# Designing a minibinder for a bacterial cyclic nucleotide-binding domain-containing protein

Target sequence: MEAMKSFVKFIRTYRKGEIIFAEGSPGQEMYVISSGAVKVTTTKSGKETLLARMGTGEFFGEMSLVDAAPRSGTASADEDGTRLVELDLDRFLYLVQQQPAFALTIMHTLCERIRKRDALYLELLGKSGGEQSPAADETQAGEQGGAL

Starting binder: MIRFRLFGVEFVLEEGGESALLFYEIYLALLARAAARSDDPDEARELRRGHAELERAFRRRYPEYFRR

In silico complex, binder last:
């Protein structure tokens, strides 16, 4: 029974709406989404605001794993049967030691997240400054904001 | 040994060990995501092949895990 409890600690299944961790709580674990979806929200703006929705193959909680800061938002399962692999620092470092290339998967996901936030920022600039050329991200080199 | 490509890198996974379960879970999820997002048909096909091969090994190694 103790071995099964240790095994279950690595992989957990959540029901839709179940809280994984709450904003402001302590914790030094990250989570990889094996299947399903997770959303992260905050109430710092005075109302619940969606920070991110993530699916299979993405991860969250990595900032608190690295810097031990309180959770920056509330993470909850957004689909029934959402399945997470929980990695505390020891397990994370062990996986990297076993497969150094595992670190590339982490970095790749973070790069995608940054690019997504850049795209959102550009979209918001377009709304506030009038029509902005979508060509900032593609074919618009010769055309002004119009036909994209 | 199970070989697959992901993010332009070849991974080699030993099938045994205490942490093998964690690697199976993580890499299957990453391969599925990468295959779904790839706009290169050859890359998507290779990712799906790696996912299928890894999933078969996972089911052989941990059959009771899949009865739940």
């Amino acid at each position: 029974m103790e071995a099964m409890k240790s095994f279950v600690k690595f992989i957990r299944t959540y029901r839709k709406g179940e809280i994984i961790f709450a904003e402001g709580s302590p914790g030094q674990e990250m989570y990889v989404i094996s299947s399903g979806a997770v959303k992260v929200t905050t109430t710092k703006s005075g109302k619940e605001t969606l920070l991110a929705r993530m699916g299979t193959g993405e991860f969250f909680g990595e900032m608190s794993l690295v810097d031990a800061a309180p959770r920056s938002g509330t993470a909850s399962a957004d689909e029934d049967g959402t399945r997470l692999v929980e990695l505390d620092l020891d397990r994370f470092l062990y996986l990297v030691q076993q497969q150094p290339a595992f670190a590339l998967t982490i970095m790749h996901t973070l790069c995608e997240r940054i690019r997504k936030r850049d795209a959102l920022y550009l979209e918001l600039l377009g709304k506030s400054g009038g029509e902005q050329s979508p060509a900032a991200d593609e074919t618009q080199a010769g055309e002004q904001g119009g036909a994209l | 040994m199970i070989r697959f490509r992901l993010f332009g890198v070849e991974f080699v996974l030993e099938e045994g060990g205490e942490s093998a379960l964690l690697f199976y879970e993580i890499y299957l999820a990453l391969l599925a995501r990468a295959a779904a997002r790839s706009d290169d048909p050859d890359e998507a096909r290779e990712l799906r092949r790696g996912h299928a091969e890894l999933e078969r090994a996972f089911r052989r190694r941990y059959p009771e895990y899949f009865r739940r």

All structures and binding changes described here come from computation, not experiment.

## The binder's second strand and first helix

The first variant changes binder Phe11 to histidine (Phe11His) and is predicted to bind better. Phenylalanine packs against target Ala101 and Thr105, whereas the smaller, more polar histidine keeps only Ala101. Binder Leu6 and Leu13 now reach target Thr105 and Gln99, but other contacts disappear, leaving no clear cause for the gain. This becomes the working design.

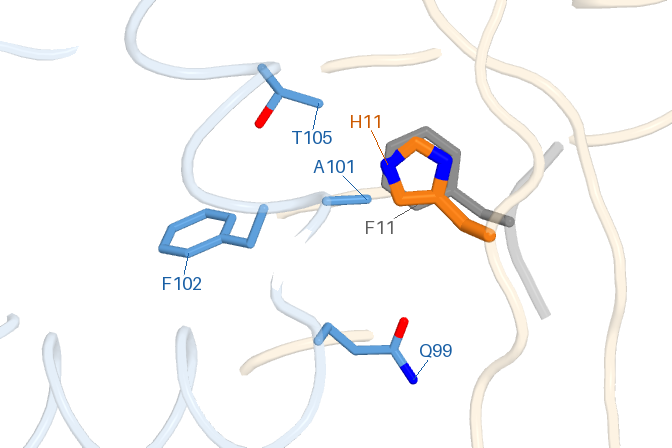
Phe11His near target Gln99, Ala101, Phe102 and Thr105, with the old side chain gray, the new one orange and target residues blue. Here and below, any dashes link polar atoms that lie close in one sampled model; a bond that most other predictions lack is treated as absent in the text.

With His11Gln and Phe23Trp, predicted affinity decreases sharply. Gln11 has no steady contact, and Trp23, in the first helix, trades target Phe102 for Tyr94. The binder shifts, pulling its Phe7 off target Thr105 and His108. Either change could be responsible, and neither is kept.

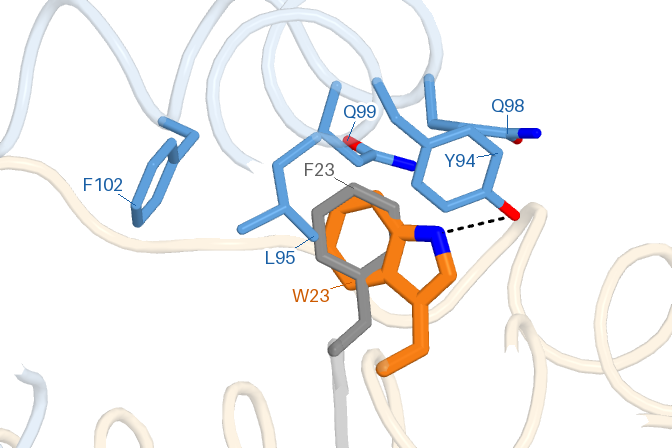
Phe23Trp with target Tyr94, Leu95, Gln98, Gln99 and Phe102.

Phe7Ile with Leu30Ala also scores far below the working design. The binder moves, and Ile7 makes a backbone hydrogen bond to target Gln99 instead of packing on Thr105 and His108. Ala30 loses leucine's contact with target Gly57. Both changes remove hydrophobic bulk that may hold the binder in place.

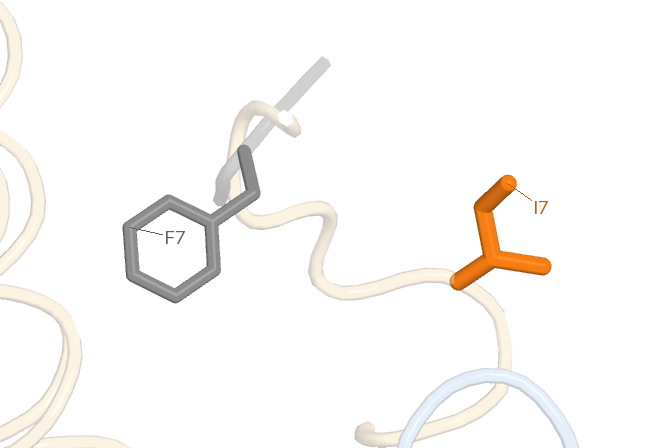
Phe7Ile, with the old binder laid onto the new pose and no target residue close enough to draw.

The variant carrying Phe23Ile and Tyr65Val is predicted to bind worse. Ile23 retains target Leu95 and Gln99 but loses Gln98 and Phe102. In a binder loop, Val65 only grazes target Arg83, where tyrosine both packs and forms a hydrogen bond. Losing the reach of either aromatic ring could explain the decline.

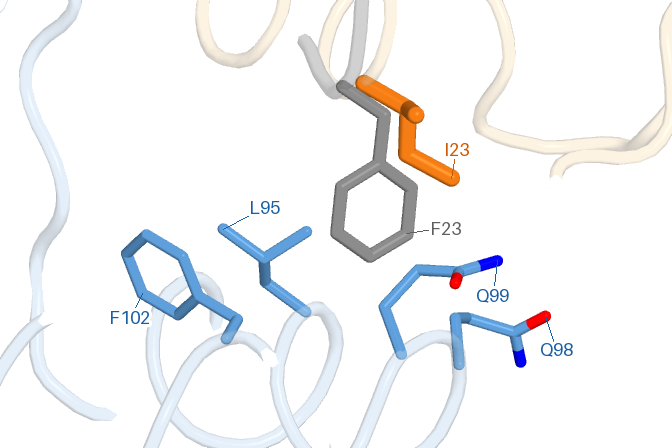
Phe23Ile with target Leu95, Gln98, Gln99 and Phe102.

For Glu25Gln, the predicted effect is negative. Glutamine preserves this helix position's hydrogen bond to target Ser34, but loses the salt bridge to Arg83 and the packing on Ile11, Arg83 and Val85. Since the side chains are nearly the same size, the negative charge is probably what matters.

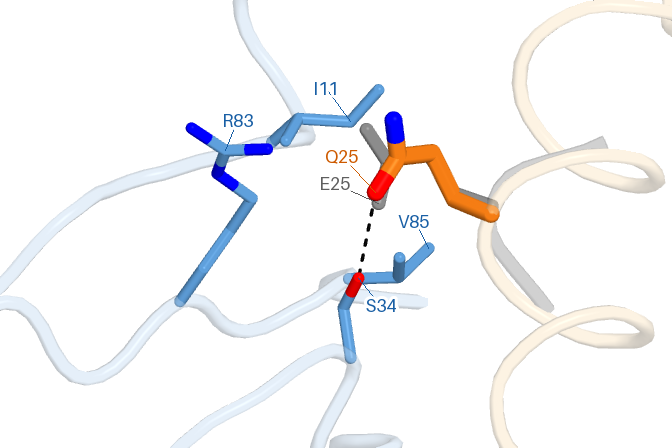
Glu25Gln with target Ile11, Ser34, Arg83 and Val85.

Combining Phe23Trp with Leu30Phe increases predicted affinity. Trp23 keeps target Leu95, Gln99 and Phe102 and forms a hydrogen bond to Gln98, which phenylalanine's ring cannot do. Where Leu30 touches only target Gly57, Phe30 also reaches Val32, Phe102, Thr105 and Ile106, apparently filling a largely hydrophobic space between the target's strands and helix. The credit cannot be divided, but tryptophan is evidently acceptable in this setting. Both changes join His11 in the working design.

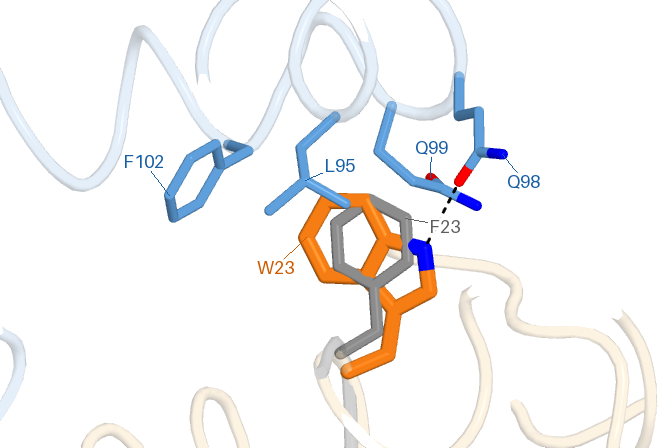
Phe23Trp beside target Leu95, Gln98, Gln99 and Phe102.

## Loop and strand positions, and their helix neighbors

Glu14Pro is far inferior by the score. Glutamate in this binder loop has no steady target contact, and proline merely brushes target Tyr94 and Gln98. The losses occur elsewhere: binder Phe7 leaves target Thr105 and His108, and His11 leaves Ala101. Proline restricts the backbone, so it may displace the preceding strand and loop.

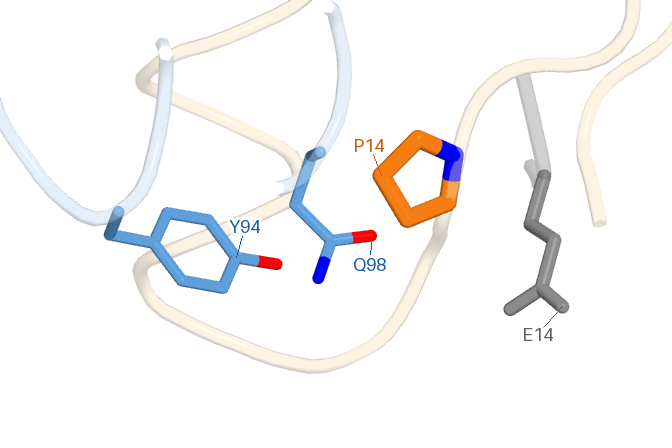
Glu14Pro near target Tyr94 and Gln98, with the old binder laid onto the new pose.

Gly16Ser, in the same loop, leaves predicted affinity essentially unchanged. Neither residue makes steady contact with the target. Binder His11 gains a hydrogen bond to target Thr105, while Leu13 loses Gln99. The loop seems to tolerate a small side chain here, but the working design keeps glycine.

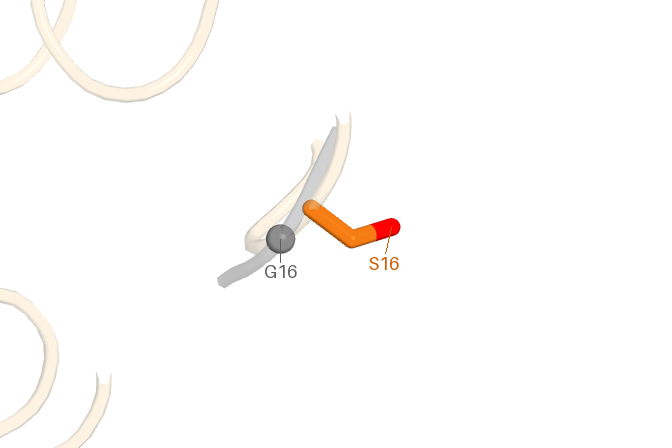
Gly16Ser, with no target residue close enough to draw.

Val9Ile together with Glu14Pro is predicted to bind much worse. Val9, on the second strand, lightly touches target Ala101 and Leu104, but neither new residue holds a steady contact. Binder Phe7 and His11 lose the same partners as with Glu14Pro alone, making proline the likely cause.

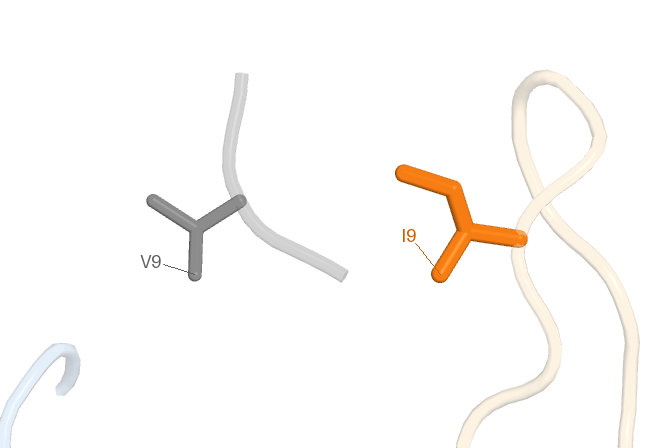
Val9Ile, with the old binder laid onto the new pose and no target residue close enough to draw.

The predicted effect of Glu18Arg with Ile26Val is strongly negative. Arg18 loses the loop's hydrogen bond to target Tyr94. Val26 still packs on target Val85 and Phe102, though its shorter side chain may fill the space less well. Binder Ser19 and Trp23 also lose their hydrogen bonds to target Gln98. Charge reversal, looser packing or both could be at work.

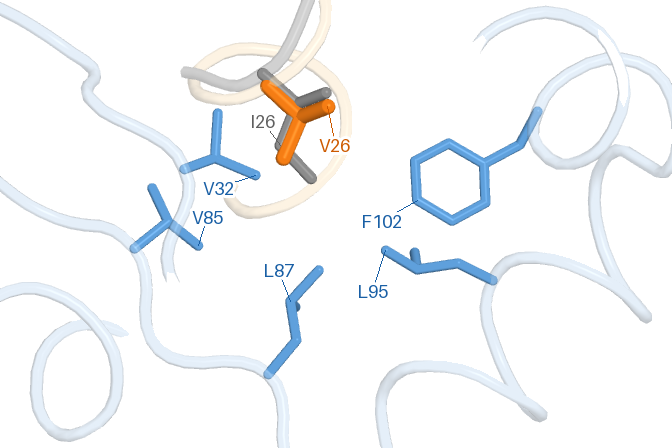
Ile26Val with target Val32, Val85, Leu87, Leu95 and Phe102.

Val9Ile alone scores level with the working design. The extra carbon turns a glancing touch into packing against target Leu104, without a clear predicted benefit, so valine stays. This result further implicates proline in the Val9Ile and Glu14Pro variant.

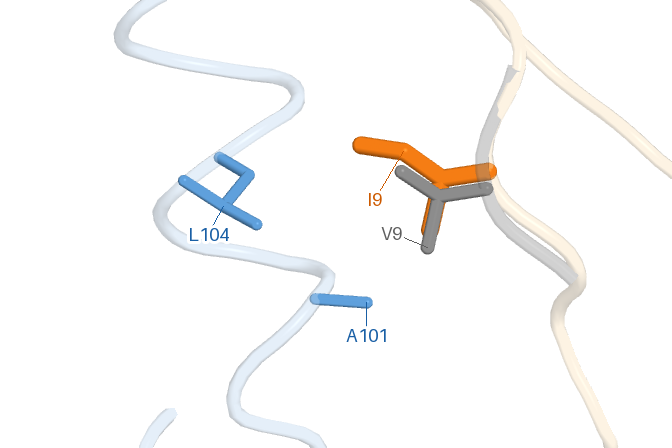
Val9Ile with target Ala101 and Leu104.

## Along the first helix and back to the strand

Glu18Pro with Arg37Glu makes little difference to predicted binding. Pro18 gives up the hydrogen bond to target Tyr94. Glu37 replaces a salt bridge to target Glu112 with like charges near Glu58 and Glu112, although it removes arginine's possible repulsion from Lys116. Neither original interaction appears essential, unless the changes offset each other. The pair is not adopted.

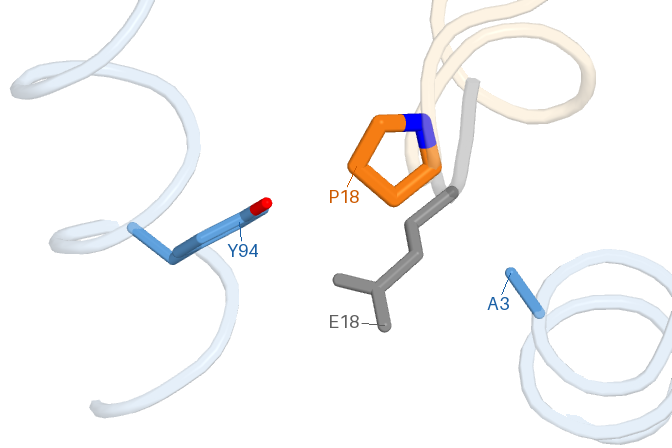
Glu18Pro with target Ala3 and Tyr94.

For Ser19Ala, the predicted effect is neutral. Alanine cannot make serine's hydrogen bond to target Gln98 and only skims the nearby surface. That bond may be worth little, or alanine's preference for helices may compensate. Serine is retained.

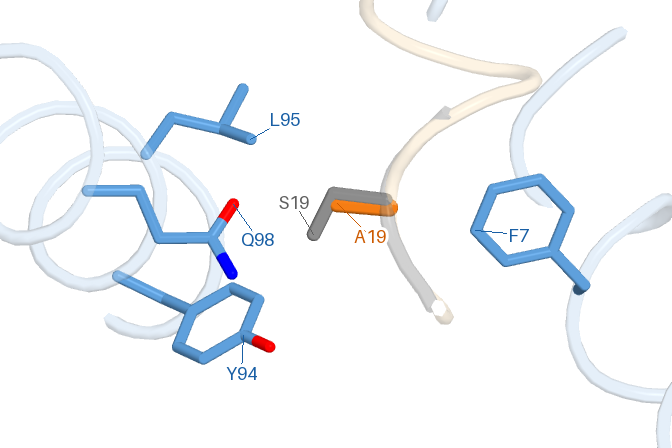
Ser19Ala with target Phe7, Tyr94, Leu95 and Gln98.

Leu13Ala paired with Arg33Ile is predicted to bind far worse. Ala13 no longer packs on target Gln99. Ile33 keeps target Gly57 but cannot form arginine's salt bridges to Glu58 and Glu112, and binder Arg37 switches from Glu112 to Glu58. Because Leu13's contact also vanishes in the neutral Gly16Ser variant, the lost charge is the stronger suspect, though the changes are not separated.

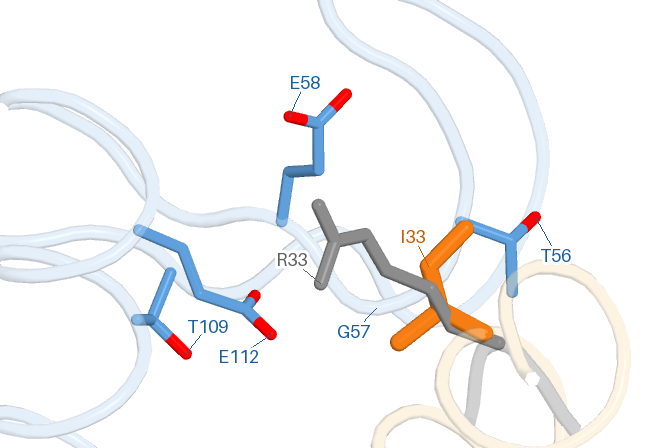
Arg33Ile with target Thr56, Gly57, Glu58, Thr109 and Glu112.

With Ala29Met, predicted affinity falls steeply. Alanine packs against target Ser34, whereas the methionine variant yields no reliable bound arrangement. The helix probably lies too close to the target strand here to accommodate a long side chain.

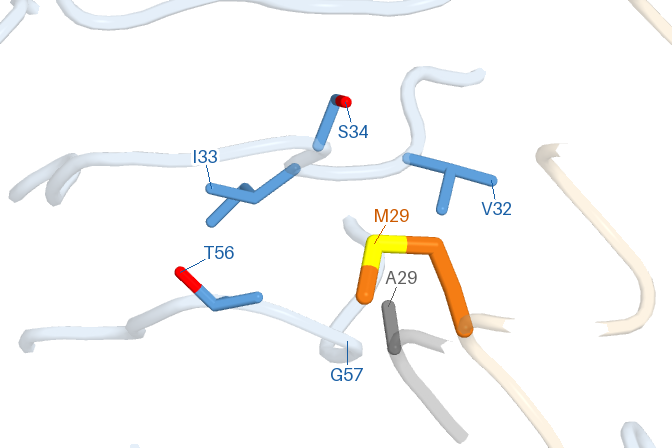
Ala29Met with target Val32, Ile33, Ser34, Thr56 and Gly57.

His11Phe, which restores the starting residue, scores below the working design. Both rings pack on target Ala101. Binder Leu13 loses target Gln99, but the contacts offer no convincing explanation. The result agrees with the first variant, and histidine stays.

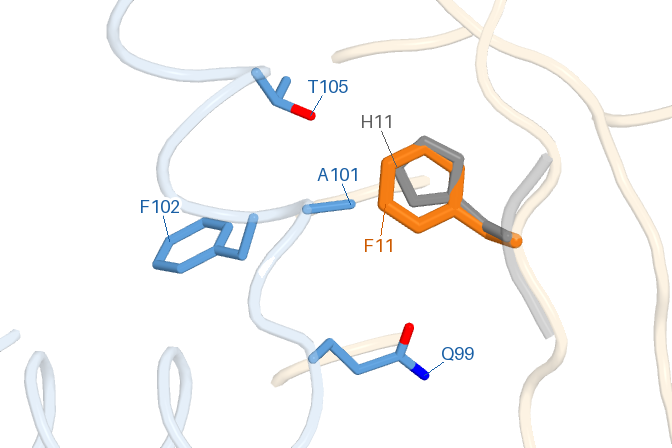
His11Phe with target Gln99, Ala101, Phe102 and Thr105.

## The complete interface

The best design carries Phe11His, Phe23Trp and Leu30Phe. It is predicted to bind far better than the starting binder, and its interface is modelled with confidence.

Final binder: MIRFRLFGVEHVLEEGGESALLWYEIYLAFLARAAARSDDPDEARELRRGHAELERAFRRRYPEYFRR

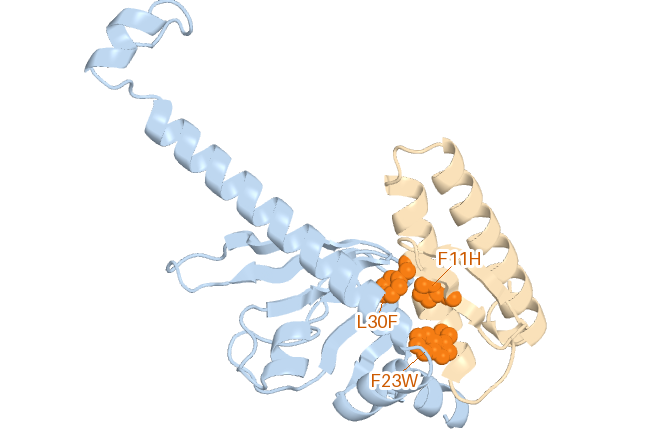
The final complex, with the target pale blue, the binder pale orange and side chains that differ from the start as orange spheres.

The predictions favor a binder helix with a large hydrophobic face supported by complementary charges. Trp23 and Phe30, favored as a pair, cover target Leu95, Phe102, Val32 and Ile106, with tryptophan also hydrogen bonding to Gln98. Between them, Ile26 packs on target Val85 and Phe102. Position 29 appears to need a small residue against target Ser34. Position 25 favors a negative charge facing target Arg83, and position 33 probably a positive one between target Glu58 and Glu112.

Beside the helix, the predictions prefer histidine to phenylalanine at position 11, next to target Ala101. They also support keeping binder Phe7 against target Thr105 and His108, and Tyr65 against target Arg83, although these were changed only in pairs. Positions 9, 16 and 19 accept the modest changes tried, and 18 and 37 tolerate one joint replacement. The changes to avoid are proline at 14, a long side chain at 29, loss of charge at 25 and, less certainly, loss of Arg33 or shrinking the hydrophobic side chains that face the target.